The binder covered a patch on a DOMON-like domain-containing protein from Pseudomonadota, where a helical tryptophan and arginine, the faces of neighbouring strands and several loops formed a partly apolar, partly charged surface. The binder was a 66-residue minibinder with two helices. All structures and binding effects described here were predicted computationally, and none was measured.

Target sequence: MTCWPLRPHPATPGTAVHRLDVSLADAPDGWRLSYRLVGALHALRLPAPAEHPGPTDGLWRHTCFEAFVGTAGHPRYREFNFSPSGDWAAYAFSAERQRDPAAPTGPAPRIACAHDARTLTLDVWLPADALPATGGLLGLSAVVETTDGTLSYWALAHPRAQPDFHHPAGWTARVPDNRRP

Starting binder sequence: PPPRTAAELRELIKQLQKAIREKGDAATPEDEKEFQKRMNELFLELAEAMEREAEASGKGSGKSKQ

This is the structural model for those sequences.
Amino acid sequence: MTCWPLRPHPATPGTAVHRLDVSLADAPDGWRLSYRLVGALHALRLPAPAEHPGPTDGLWRHTCFEAFVGTAGHPRYREFNFSPSGDWAAYAFSAERQRDPAAPTGPAPRIACAHDARTLTLDVWLPADALPATGGLLGLSAVVETTDGTLSYWALAHPRAQPDFHHPAGWTARVPDNRRP
Amino acid sequence: PPPRTAAELRELIKQLQKAIREKGDAATPEDEKEFQKRMNELFLELAEAMEREAEASGKGSGKSKQ
């Protein structure tokens, strides 16, 4: 199991959030990503649980947890968005910000979200083939909305002056070379 | 006119984020591209303002001149 802190982009300090970290662990049928946010949750705007969670566009307009999955030296990548509502999105890209809607995006993730006054935990179960078996790069990020509607942008690294989760220089985590069936 | 301050630019970014949210699902793909362009421009200007204000405090001036 590996754990990384996410950092706020310098332009969006996100003072209601004390800590945001993400862990990746092996699971029997694939992988578990766990996002943990500690802060003044009453100052955050969290999407309510959806009655029928499913694939949904535009989740990043509100509090949303994200994973970018690429392979070193290759332009193709995938983006996953996970909402506290249980809604999700998966996108394939042929190159930076170039959507490839015909490419398969894989099976639906399973999401569980729980929170109290200070801690939000969002667990995501991904199938084994959601991450590359070898050479995988992982960009981990989040958009956090406060009650005044301001967004802060959190990621492993911020390689540009603007928040930019699609930039591969920010995908500083490595997918473990495992899954030897 | 003098360059905009970091505080002014953060407020403009907040107003744009609010406008994007209010448009919601009514936004066309062209609207979304324009929003992204404007947001990127504001963040780049904000980075410049933050650097000027750090230089004015004397803390970052020596490093920013390389």
């Amino acid at each position: 199991m590996t754990c990384w802190p996410l950092r706020p982009h310098p332009a969006t300090p996100g003072t209601a959030v004390h800590r945001l970290d993400v862990s990746l662990a092996d699971a029997p049928d694939g992988w578990r990503l766990s996002y943990r946010l500690v802060g003044a949750l009453h100052a955050l705007r969290l999407p309510a649980p959806a009655e029928h969670p499913g694939p949904t566009d535009g989740l990043w307009r509100h509090t949303c947890f994200e994973a970018f999955v690429g392979t070193a030296g290759h332009p193709r990548y995938r983006e996953f968005n996970f909402s506290p509502s249980g809604d999700w999105a998966a996108y394939a890209f042929s190159a930076e910000r170039q959507r490839d809607p015909a490419a398969p995006t894989g099976p639906a993730p399973r999401i569980a979200c729980a929170h109290d006054a200070r801690t939000l935990t969002l667990d995501v179960w991904l199938p084994a083939d959601a991450l590359p078996a070898t050479g995988g790069l992982l960009g981990l990020s989040a958009v956090v909305e406060t009650t005044d509607g301001t967004l802060s942008y959190w990621a492993l690294a911020h390689p540009r002056a603007q928040p930019d989760f699609h930039h591969p220089a920010g995908w500083t985590a490595r997918v473990p070379d495992n899954r030897r069936p | 006119p003098p360059p905009r301050t970091a505080a002014e630019l953060r407020e403009l970014i907040k107003q744009l984020q609010k406008a994007i949210r209010e448009k919601g699902d009514a936004a066309t793909p062209e609207d979304e591209k324009e929003f992204q362009k404007r947001m990127n421009e504001l963040f780049l200007e904000l980075a410049e303002a933050m650097e000027r204000e750090a230089e004015a405090s004397g803390k970052g001036s020596g490093k920013s001149k390389q």

In the starting model, helix 1 of the binder ran from target A11, past D148 and L151, to W60 and H62. The following loop reached target R61, and helix 2 rested on target P10, A11, T12, Q162 and P163. Each mutant carried changes in the binder and was compared with the template, the best design up to that point.

Binding after Q17H/L44I was predicted to be stronger. Q17, in helix 1, had rested against target L151. Histidine kept that contact, leaned on target R61 and hydrogen-bonded to its backbone, as suits a flat ring with polar nitrogens. In helix 2, L44 had only grazed target A161 and Q162, whereas isoleucine settled against Q162. Binder F35 also gained target W60 and binder F43 gained target Y153, although some contacts lapsed, including the salt bridge from binder K14 to target D148. The benefit could not be divided between the changes, and both entered the template.

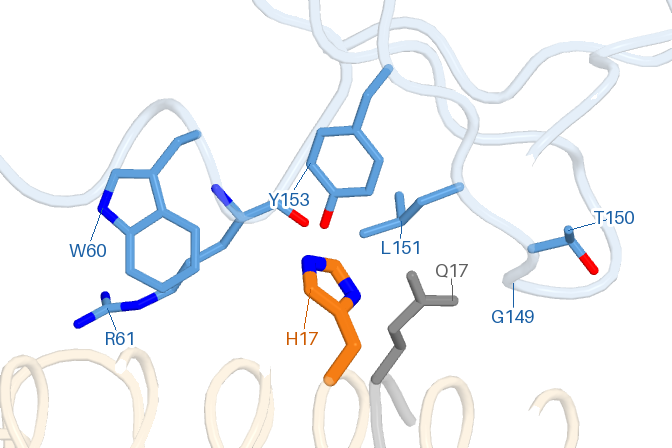
Q17H near target W60, R61, L151 and Y153, with the old side chain gray, the new one orange and target residues blue. Throughout, dashed lines are the polar contacts of just the one model drawn; the discussion ignores those that don't recur across predictions.

H17D/R21E seemed to diminish affinity sharply in the model, and the mutant could not be placed reliably on the target. In the template, H17 had engaged target R61 and L151, while R21, further along helix 1, had touched R61 and H62 and formed a salt bridge with E145. Two carboxylates near that target glutamate may have replaced attraction with repulsion, but this mutant did not separate their effects. The template was retained.

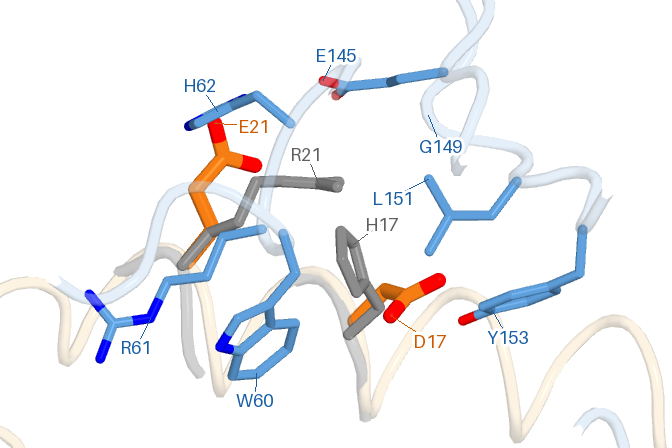
H17D/R21E laid onto the earlier design's pose, near target R61, H62, E145 and L151.

The predicted affinity conferred by G24E/L46I trailed that of the template by a wide margin, and no dependable binding mode emerged. G24, in the loop between the helices, had hydrogen-bonded to target R61 through its backbone, and L46 in helix 2 had lain against target A11. Glycine allows turns that other residues adopt poorly, so glutamate may have distorted the loop despite a charge complementary to R61. The branching of isoleucine could also have contributed. Neither change was kept.

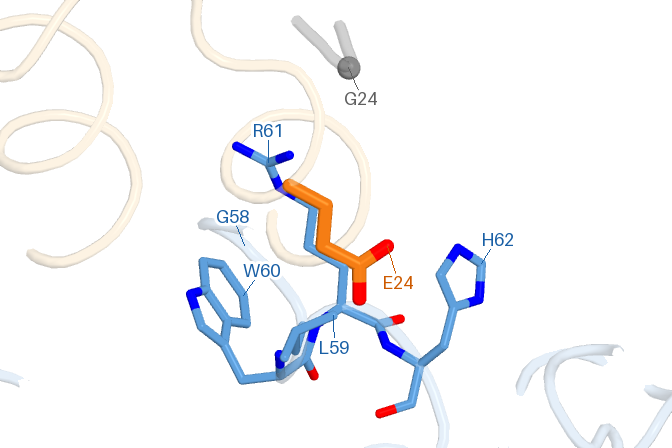
G24E laid onto the earlier design's pose, near target W60, R61 and H62.

Relative to the template, R10Y made the modelled interaction much weaker and left the binder's position uncertain. R10, early in helix 1, had donated a hydrogen bond to the backbone of target A11. A stiff aromatic ring may have fitted poorly beside this target loop, where the long, flexible arginine had found room. Arginine was retained.

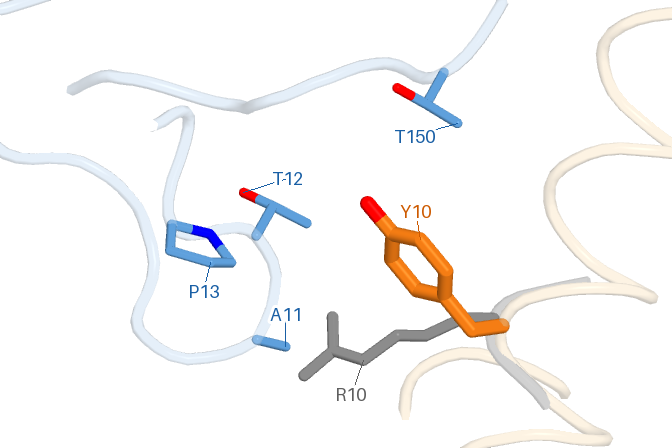
R10Y beside target A11, T12, P13 and T150.

Binding after E32Y/Q36H, both in helix 2, was computed to be weaker. E32 had lain against target W60 and formed a salt bridge with R61. Tyrosine still touched W60 but offered R61 only a neutral hydrogen bond. Q36 had brushed target R97, whereas histidine found no lasting partner, and binder I44 lost target Q162. Removal of the charge pair was a plausible cause, though not an isolated one, and the mutant was set aside.

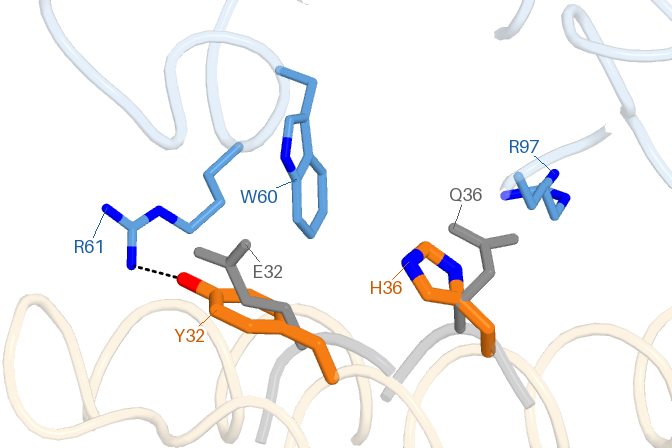
E32Y/Q36H with target W60, R61 and R97.

R10K/R21H seemed to lower predicted affinity greatly, with no trustworthy arrangement of the complex. Lysine preserved the charge of R10 but lacked the guanidinium group available for bonding to the backbone of target A11. Histidine, shorter than R21 and mostly neutral, was unlikely to sustain the salt bridge with target E145. Either change could have been responsible, and both arginines stayed.

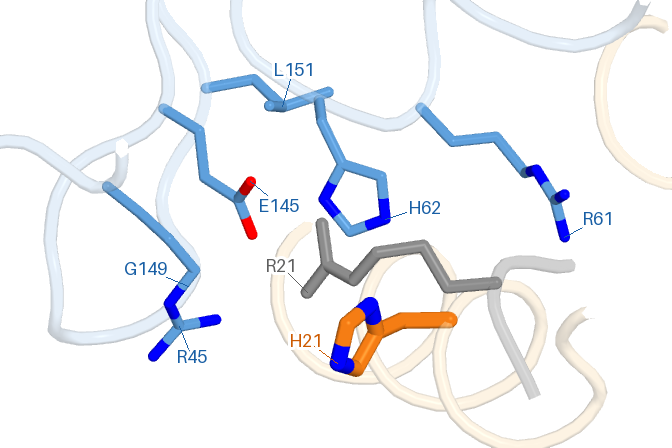
R21H among target R45, R61, H62 and E145.

The affinity expected from R10N/E32D fell short of the template's. Asparagine lost the hydrogen bond from position 10 to target A11, while aspartate preserved both the W60 contact and the R61 salt bridge of E32. Binder H17 gained target E145 and G149, and binder Q36 gained W60, but binder F43 slipped off A11 and Q162. This pattern suggested a loosening at the A11 end of the site. Since the setback was milder than with R10Y, the missing hydrogen bond alone probably did not explain that earlier result. The template was unchanged.

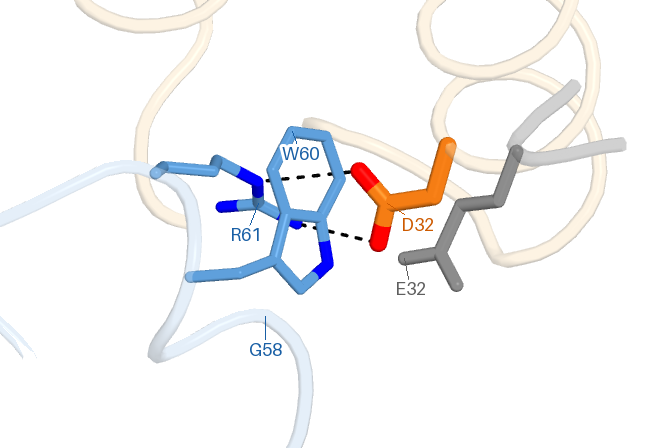
E32D beside target G58, W60 and R61.

Compared with the template, F35Y made the predicted interaction stronger. Both rings lay against target W60 from helix 2, and the only new contact was between binder A47 and target A161. Tyrosine preserved the aromatic pairing and added a hydroxyl that may have suited a partly exposed position, but the contacts did not establish a cause. F35Y was carried forward.

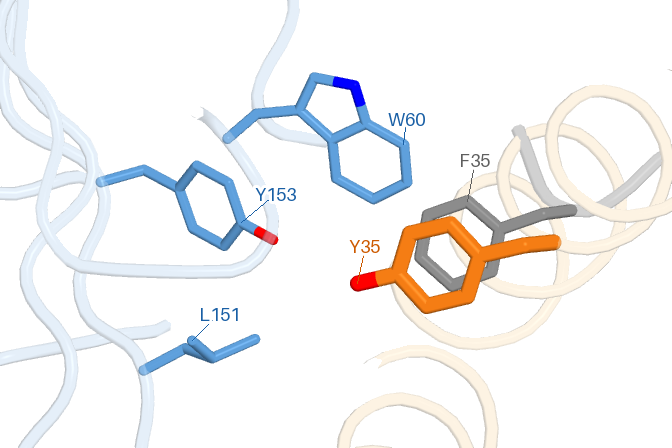
F35Y with target W60, L151 and Y153.

Modelled binding after F43T was far weaker. From helix 2, F43 had spanned target T12, Y153, Q162 and P163, whereas threonine reached only P163. A large apolar ring apparently bridged these separate parts of the target in a way that a small polar side chain could not. Phenylalanine was kept.

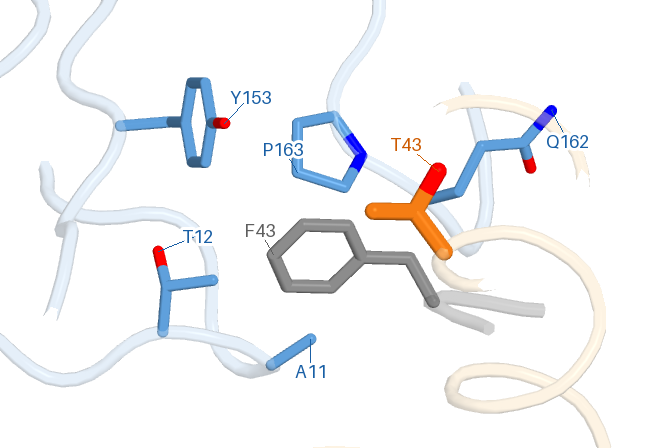
F43T among target A11, T12, Y153, Q162 and P163.

Q36M seemed to leave predicted affinity essentially intact. Glutamine had only skimmed target W60, and the more hydrophobic methionine made fuller contact with it. The extra contact brought no evident benefit, perhaps because binder I20, E32 and Y35 already covered that tryptophan. The change was not adopted.

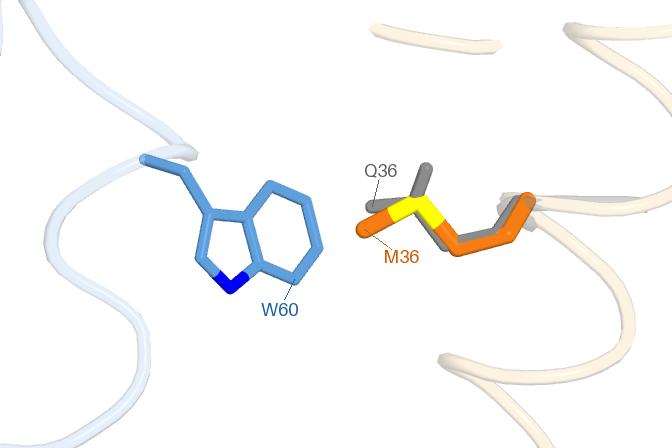
Q36M beside target W60.

The computed affinity conferred by N40D/S61K exceeded that of the template. N40, in helix 2, had made only glancing contact with target Q162, whereas aspartate sat against it, and binder A47 lost target A161. Binder position 61, in the C-terminal tail, had no persistent partner as either serine or lysine. The closer fit at Q162 was the more visible explanation, but an indirect effect of the lysine could not be excluded. Both changes joined the template.

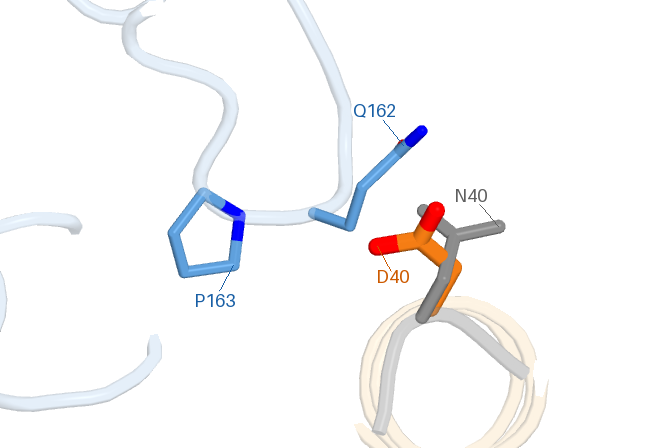
N40D next to target Q162 and P163.

Relative to the template, H17W/I20R weakened the predicted interaction severely, and the binder had no well-defined position. H17 had fitted against target R61 and L151, and I20, a helical turn away, against W60 and R61. Tryptophan may have been too large for the histidine site, while arginine would have replaced an apolar contact with a positive charge beside target R61. Their contributions were not resolved, and neither was kept.

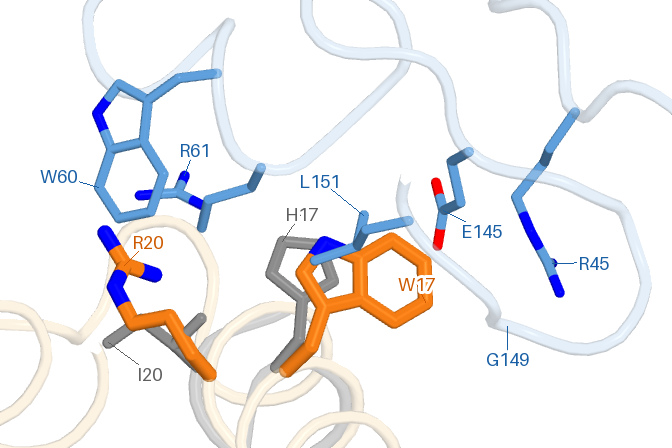
H17W/I20R laid onto the earlier design's pose, near target W60, R61, E145 and L151.

Binding after G24K/F43Q was expected to be much weaker, and no convincing complex was obtained. Glutamine removed the ring that had covered target A11, T12, Y153, Q162 and P163, so the result was consistent with F43T. Lysine replaced the loop glycine that had bonded to target R61 and may have strained the turn or repelled that arginine. As with G24E, the accompanying change obscured the role of position 24. The template stood.

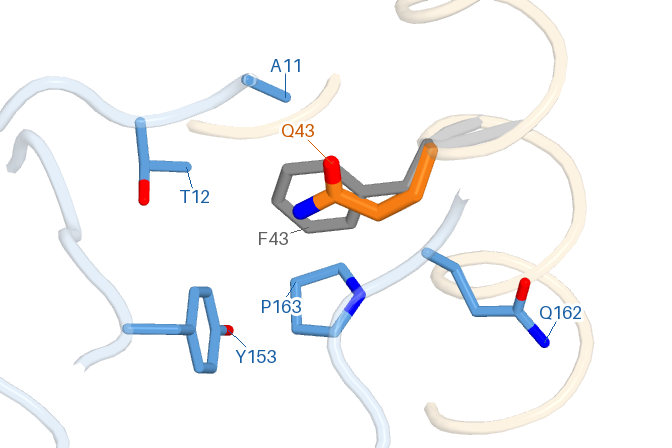
F43Q laid onto the earlier design's pose, among target A11, T12, Y153, Q162 and P163.

H17D alone seemed to reduce affinity markedly in the prediction. Aspartate gave up the hydrogen bond to the backbone of target R61 and merely grazed G149 and L151. Binder K14 also lost target G149, and binder D25 lost its salt bridge with R61. A short carboxylate cannot donate a hydrogen bond and was probably a poor neighbour for L151 and E145. This change could therefore have sufficed for the earlier H17D/R21E result. Histidine remained.

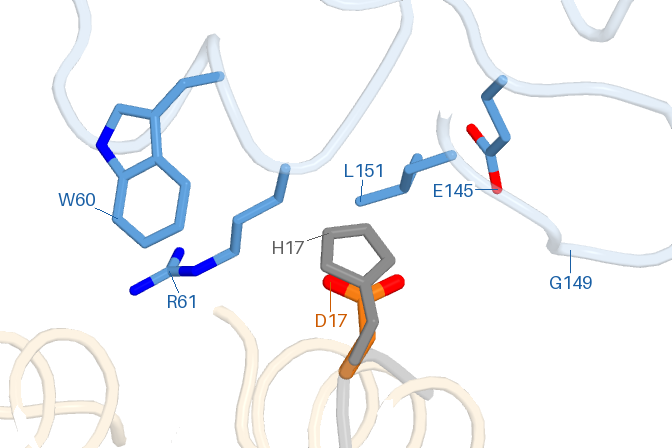
H17D among target W60, R61, E145, G149 and L151.

The modelled affinity conferred by K14A/I44V was below that of the template. K14, in helix 1, had hydrogen-bonded to the backbone of target D148 and lain against G149, and alanine maintained neither contact. Valine still touched target Q162, as I44 had. The contacts pointed to the lysine as the likelier loss, although the changes were not tested separately. Neither was adopted.

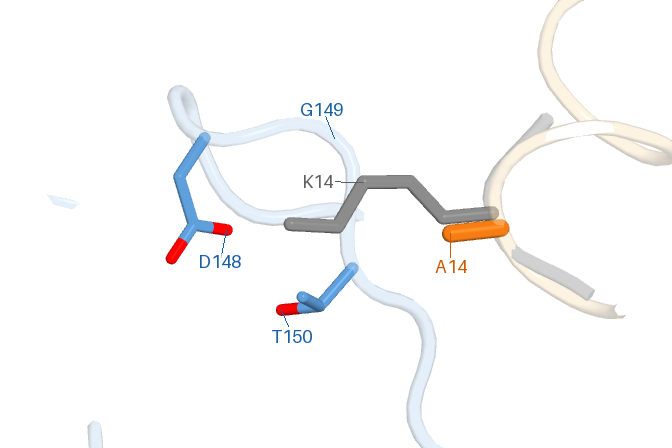
K14A near target D148, G149 and T150.

The best design overall carried Q17H/F35Y/N40D/L44I/S61K. It had a confidently modelled interface and was predicted to bind far better than the starting binder.

Final binder sequence: PPPRTAAELRELIKQLHKAIREKGDAATPEDEKEYQKRMDELFIELAEAMEREAEASGKGKGKSKQ

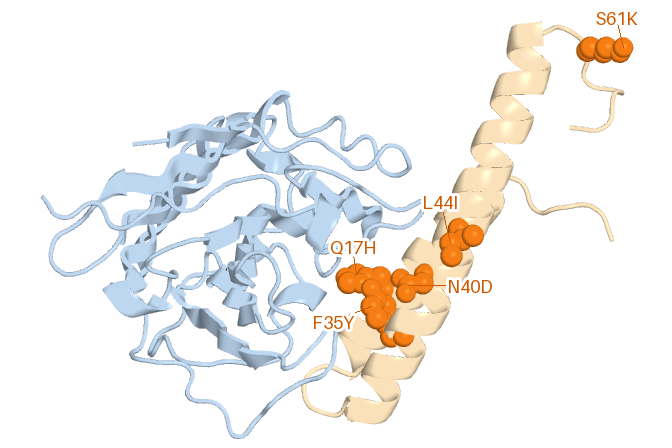
The final complex, with the target pale blue, the binder pale orange and side chains that differ from the start as orange spheres.

Taken together, the predictions favored a binder that held both ends of the patch. Around target W60 and R61, they favored a compact hydrogen-bonding ring at binder position 17, tyrosine at 35, and retention of apolar I20, loop G24 and acidic D25 and E32. At the other end, they favored a large aromatic side chain at 43 across target T12, Y153, Q162 and P163, with D40 and I44 against Q162. Along helix 1, the preferred designs kept long basic residues: R10 for the backbone of target A11, K14 for that of D148, and R21 for the charge of E145.

The clearest things to avoid, each shown by a single change, were tyrosine at 10, aspartate at 17 and threonine at 43. Replacing K14, I20, R21, G24, E32 or L46 was also disfavored, though only in paired changes, and extra hydrophobic contact at 36 offered no predicted advantage.